User: The target is a DUF7673 domain-containing protein from Acetobacteraceae, possibly just one domain of it. Where does my 80-residue minibinder sit on it?

Target sequence: MNEEAQKSLSNLISLSYGNDKYQICIKDFLLSWWDEVTFGIFDMHRLSCLDDEKRKDISNVFSYLCLTGFIYPSQSTPYFEKLERLANWEWENREELRTGEHIYG

Starting binder: GVLVLQIFIGKIKAFIAEVQGKIANAAAEKAENPGDSHAVERLQHSINFLSTQLAKLQAKLVRKKRKLAEAEERERRRNQ

Folding the sequences together gives this model.
């Protein structure tokens, strides 16, 4: 992965740790690529809600994916661990919402 | 209380069923595309992740059922 794409991906991952509308959008973009079975398909029309800087980061990552043939990230890639951590973080949020545990402790 | 635990158990069961369905669908898609190595790798990764989470949810269900039994016993003693 080229330096520009790596910086954009790192920025997008860091922004994804939250539940604001723009954070959910970025997170859904990343996790749909990572594991669409678990996290769902991403609707590209949602990108219209992001600012230009965030859309530029998405564009850089998506261009890398296009140029590499959308190869699934192997465990040897430098970003695999970062995406796995984000996926686990998001799963815990979804589990709490689905089971109601966050409401009743 | 008993009612709250019954609600949790119901929601956990529903989520378990959803996860089981996702695993089954991913396994079926993988079996239909054995020559597509990228799809096979992606689908197997999803199956592994969801299987780990399923085991955790099933363990949580067991724990909540135990707590429900304890809460039901407390309620019976209070009503004597």
């Amino acid at each position: 992965m080229n330096e520009e794409a790596q910086k954009s991906l790192s920025n997008l991952i860091s922004l994804s740790y939250g539940n604001d509308k723009y954070q959910i959008c970025i997170k859904d973009f990343l996790l749909s690529w990572w594991d669409e079975v678990t996290f769902g398909i991403f609707d590209m029309h949602r990108l219209s809600c992001l600012d230009d800087e965030k859309r530029k980061d998405i564009s850089n990552v998506f261009s890398y994916l296009c140029l590499t043939g959308f190869i699934y990230p192997s465990q040897s890639t430098p970003y695999f661990e970062k995406l796995e951590r984000l996926a686990n973080w998001e799963w815990e949020n979804r589990e709490e919402l689905r089971t109601g545990e966050h409401i009743y402790g | 209380g008993v009612l709250v635990l019954q609600i949790f158990i119901g929601k956990i069961k529903a989520f378990i069923a959803e996860v089981q369905g996702k695993i089954a669908n991913a396994a079926a898609e993988k079996a239909e595309n054995p020559g597509d190595s990228h799809a096979v790798e992606r689908l197997q990764h999803s199956i592994n992740f969801l299987s780990t989470q399923l085991a955790k949810l099933q363990a949580k269900l067991v724990r909540k059922k135990r707590k429900l039994a304890e809460a039901e016993e407390r309620e019976r003693r209070r009503n004597q």

Expert: The site is largely helical. Binder helix 1 runs along target W91, R98 and Y104, while helix 2 covers target W34 to T38, Y72 and W91 and forms salt bridges with target E36, E95 and E101. All structures and binding effects here are computed predictions, not laboratory measurements.

User: Each candidate builds on the best design so far, the parent sequence. Would the binder bind better or worse after E18K?

Expert: Worse, by prediction. E18 on helix 1 forms a salt bridge with target R98, whereas lysine finds no steady partner. Neighboring binder residues also lose packing against target T99 and E95. A positive charge facing arginine probably unsettles this stretch.

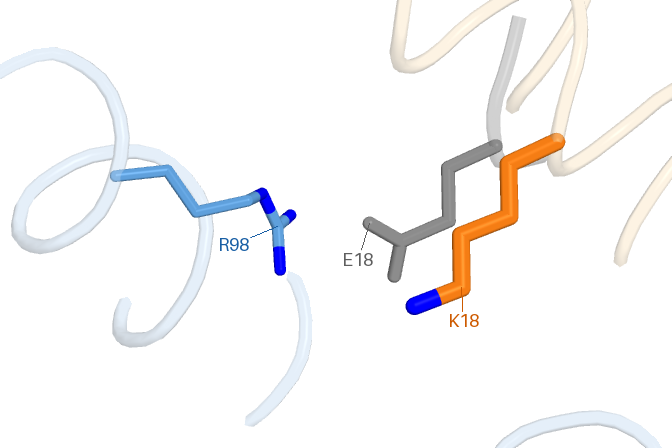
E18K beside target R98, with the old side chain gray, the new one orange and target residues blue. Each close-up shows one of several predicted models, with close polar atoms joined by dashes; the discussion ignores those that don't recur across predictions.

User: Rate L50Q as positive, negative or null for affinity.

Expert: Positive, the predictions say. Leucine on helix 2 rests against target T38 and W91. Glutamine gives up W91 but adds a hydrogen bond to T38, as does binder S46. The threonine hydroxyl seems to suit a polar neighbor. L50Q enters the parent sequence.

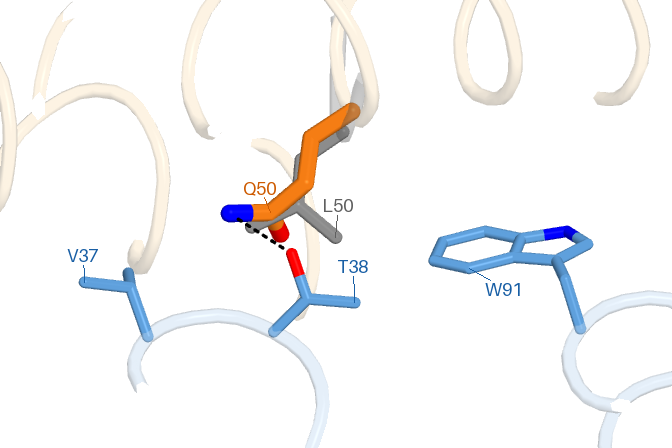
L50Q with target V37, T38 and W91.

User: If the parent sequence acquires Q53K, which way does binding move?

Expert: Upward, as modelled. In the parent sequence, Q53 on helix 2 hydrogen-bonds to target N88 and lies against W91, and lysine does both too, so these contacts don't explain the gain. Elsewhere, binder I12 picks up target T99 and binder H38 picks up target I71, which may help. Q53K is carried forward.

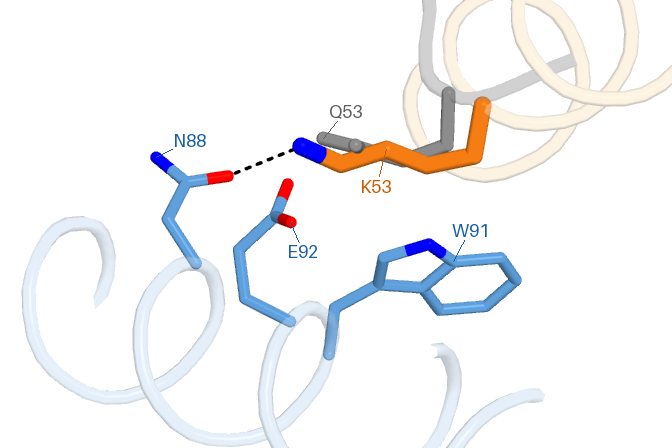
Q53K with target N88, W91 and E92.

User: Is the candidate with E18Q and K22Q a poorer binder than the parent sequence?

Expert: Yes, it is predicted to be poorer. On helix 1, Q18 replaces the salt bridge to target R98 with a hydrogen bond. Q22 loses lysine's hydrogen bond to the target T38 backbone and only grazes V37 and T38. Either substitution could be responsible.

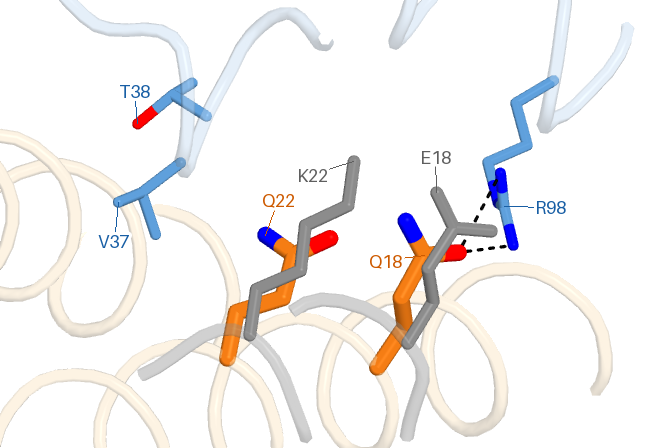
E18Q and K22Q with target V37, T38 and R98.

User: Does pairing F8Q with H38Y improve binding, or is it a liability?

Expert: It improves predicted binding. On helix 2, histidine touches only target I71, while tyrosine spreads across the loop residues F70, I71 and Y72. On helix 1, Q8 keeps target G100 but gives up Y104. The larger ring plausibly suits that hydrophobic loop, though neither substitution can be credited alone. Both join the parent sequence.

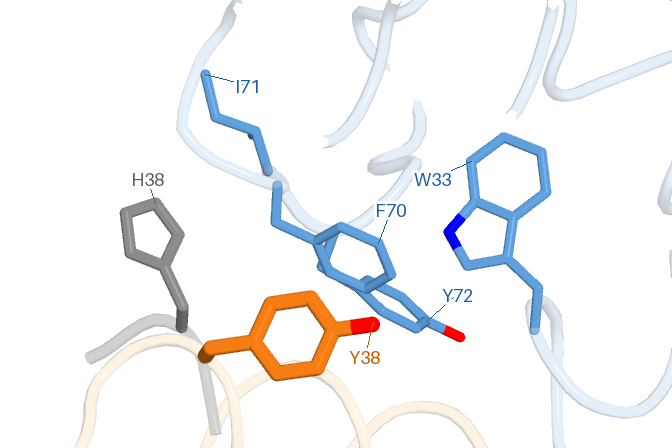
H38Y with target W33, F70, I71 and Y72.

User: Would binding be better or worse after S46Q?

Expert: Worse, according to the prediction. Serine on helix 2 hydrogen-bonds to target D35 and T38. Glutamine bonds to E36 instead, and binder F49 and Q50 both lose their packing against target T38. The longer side chain probably crowds a spot that fits a small hydroxyl.

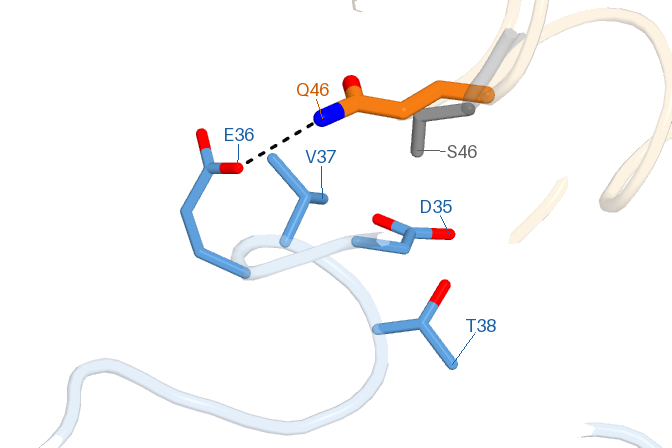
S46Q with target D35, E36, V37 and T38.

User: Is F49H positive, negative or null for affinity?

Expert: Negative, as computed. Phenylalanine on helix 2 nestles among target T38, F39, A87 and W91. Histidine leaves these for W34, and binder S46 loses its hydrogen bond to target T38. A smaller, more polar ring seems a poor filler for this largely hydrophobic pocket.

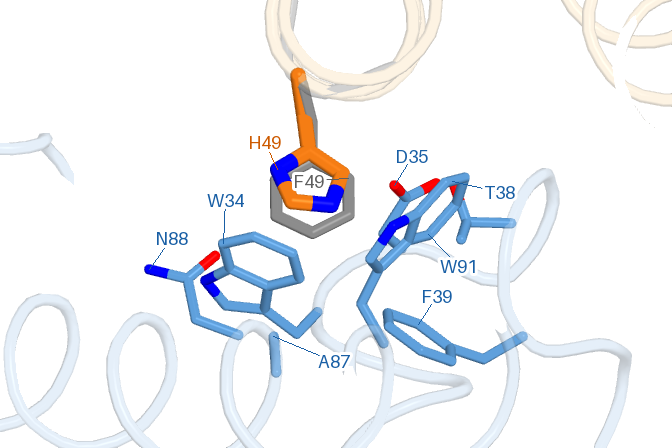
F49H with target W34, T38, F39, A87 and W91.

User: Suppose the parent sequence gains V19I. Where does binding go?

Expert: Probably nowhere; the prediction stays about flat. Valine on helix 1 hardly reaches target W91, while isoleucine's extra carbon settles against the ring. That added contact brings no evident benefit, so V19 stays.

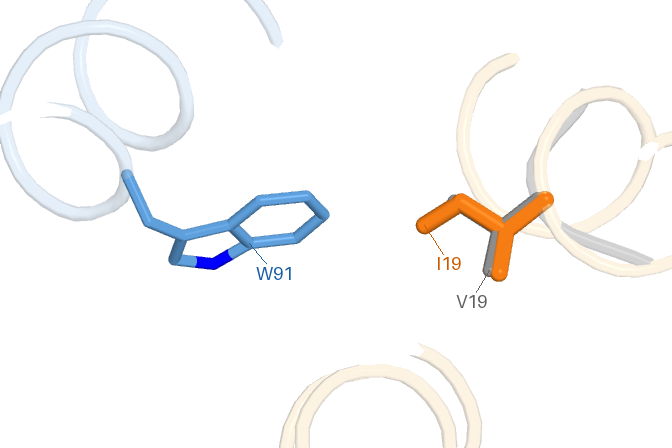
V19I with target W91.

User: Is the F15V candidate a poorer binder than the parent sequence?

Expert: Yes, far poorer by prediction. Phenylalanine on helix 1 spans target W91, E95 and R98, but valine reaches only R98. The ring likely covers both the tryptophan and the nonpolar stems of the charged residues, a surface too wide for a short, branched side chain.

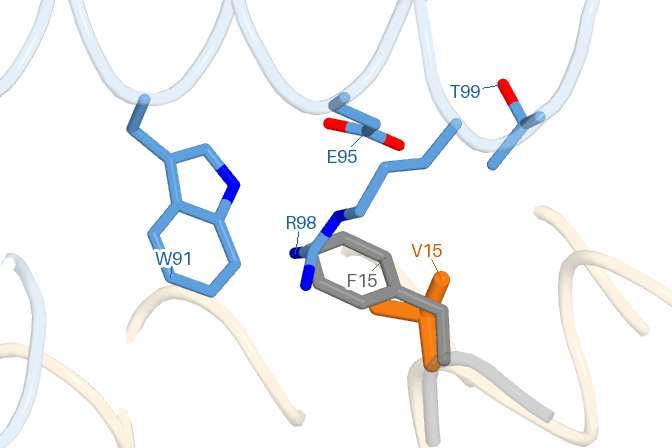
F15V with target W91, E95, R98 and T99.

User: Does Q8N improve binding, or is it a liability?

Expert: Neither; it is expected to be neutral. Glutamine on helix 1 lies against target G100, while the shorter asparagine just brushes T99 and G100. Binder V4 also loses target Y104, suggesting that these contacts contribute little. The parent sequence keeps Q8.

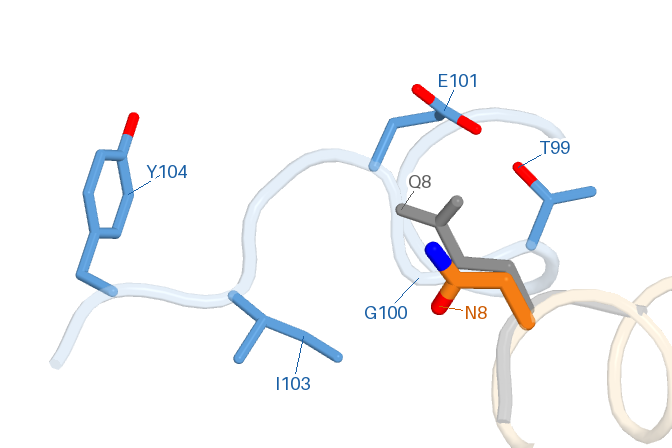
Q8N with target T99, G100, E101 and Y104.

User: Would the binder do better or worse with E18Y and K53A together?

Expert: Far worse, in the model. Tyrosine on helix 1 leans on target R98 but cannot form the salt bridge. Alanine on helix 2 still touches target W91 but loses the hydrogen bond to N88. Removing a polar link from each helix probably explains the drop, though their shares can't be separated.

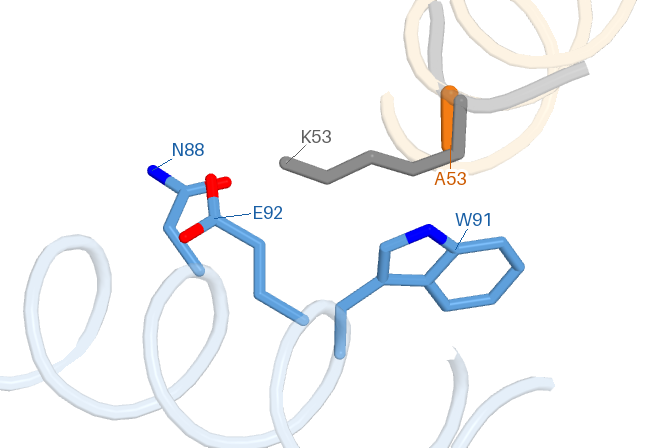
K53A with target N88, W91 and E92.

User: How does V4L rate for affinity: positive, negative or null?

Expert: Null, by prediction. Near the start of helix 1, valine and leucine both rest against target Y104. The larger hydrophobic side chain finds no additional partner, and V4 stays.

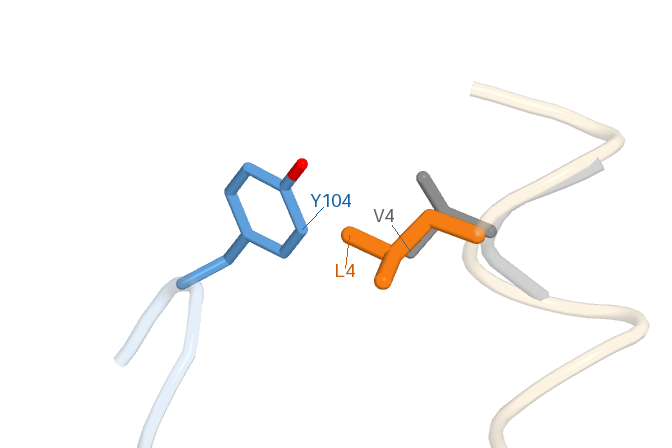
V4L with target Y104.

User: If the parent sequence takes on V19R and Y38R, which direction does binding move?

Expert: Downward, as modelled. On helix 1, R19 turns a glancing contact with target W91 into packing and hydrogen-bonds to the target T38 backbone. On helix 2, R38 trades tyrosine's contacts with target F70, I71 and Y72 for a hydrogen bond to the G69 backbone. The lost loop packing may outweigh the new bonds, but neither substitution is tested alone.

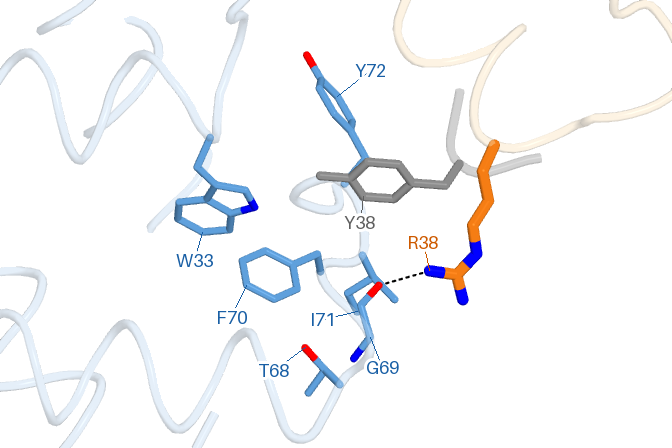
Y38R with target G69, F70, I71 and Y72.

User: Does the H45Q candidate bind more poorly than the parent sequence?

Expert: No, it is predicted to be about equivalent. Histidine on helix 2 sits against target W34, D35, Y72 and F80. Glutamine loses D35 but keeps the aromatic partners, so a ring appears unnecessary here. H45 is retained.

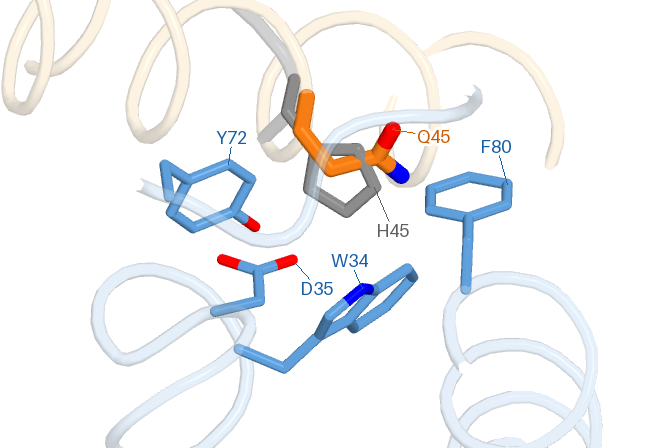
H45Q with target W34, D35, Y72 and F80.

User: Is Q50N an improvement or a liability?

Expert: Neither; computed binding is similar. Asparagine on helix 2 keeps the hydrogen bond to target T38, although it no longer packs there and binder S46 loses its own bond to that threonine. This fits the idea that position 50 needs hydrogen bonding more than bulk. Q50 stays.

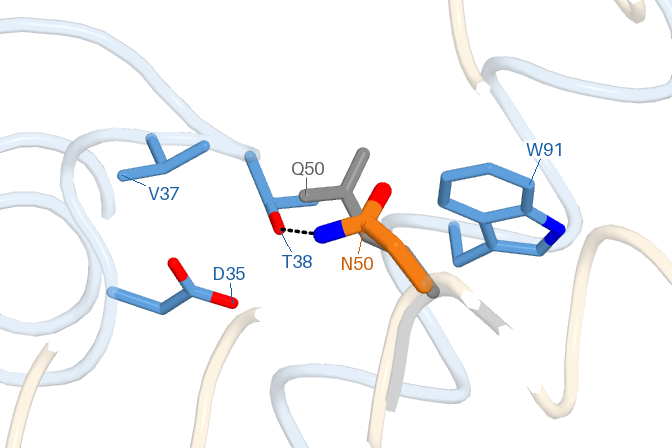
Q50N with target D35, V37, T38 and W91.

User: Would binding be better or worse after H45W?

Expert: Worse, the prediction suggests. Tryptophan keeps target W34, Y72 and F80 and loses D35, just as glutamine does, so those contacts don't explain the result. Its bulk may shift the binder, since binder V4 loses target Y104 and binder K22 loses target V37.

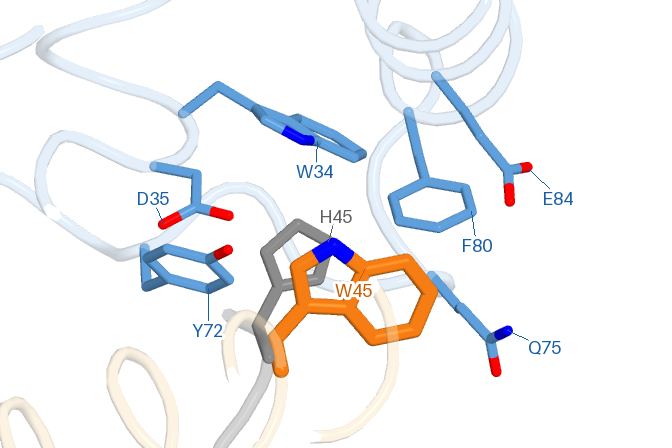
H45W with target W34, D35, Y72 and F80.

User: Rate F15W as positive, negative or null for affinity.

Expert: Negative, as predicted. Tryptophan on helix 1 holds target W91 and R98 but loses E95, and binder V4 slips off target Y104. It costs less than valine does, perhaps because it preserves the W91 contact, but phenylalanine's shape seems the closer fit.

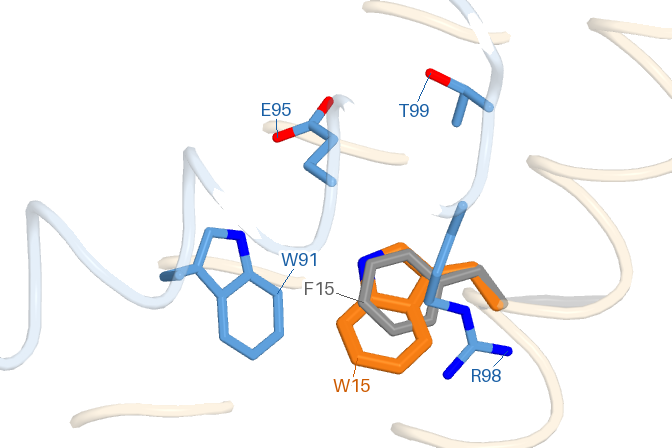
F15W with target W91, E95, R98 and T99.

User: Which design is best overall?

Expert: The candidate carrying F8Q, H38Y, L50Q and Q53K. It is predicted to bind far better than the starting design, and its interface is modelled with confidence.

Final binder: GVLVLQIQIGKIKAFIAEVQGKIANAAAEKAENPGDSYAVERLQHSINFQSTKLAKLQAKLVRKKRKLAEAEERERRRNQ

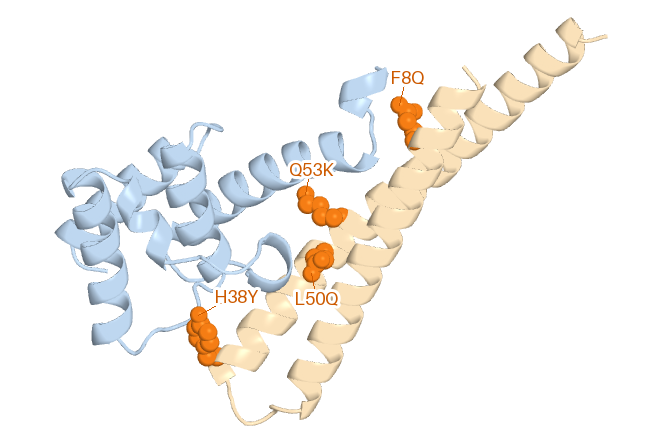
The final complex, with the target pale blue, the binder pale orange and side chains that differ from the start as orange spheres.

User: What does this target want from a binder?

Expert: The predictions favor phenylalanine at binder positions 15 and 49, both against target W91, and glutamate at 18 opposite target R98. Around target D35 and T38, they favor a small serine at binder position 46 and an amide at 50. Lysine is preferred at 53, beside target N88 and W91. Tyrosine at binder position 38 appears to suit the target's F70 to Y72 loop, though that evidence comes only from paired substitutions. Binder R42, K60 and K64 supply salt bridges whose importance is untested.

Binder positions 4, 8 and 19 tolerate conservative changes, and 45 accepts histidine or glutamine. The predictions argue against reversing the charge at 18, lengthening 46 to glutamine, putting histidine at 49, shrinking 15 to valine, or placing tryptophan at 15 or 45.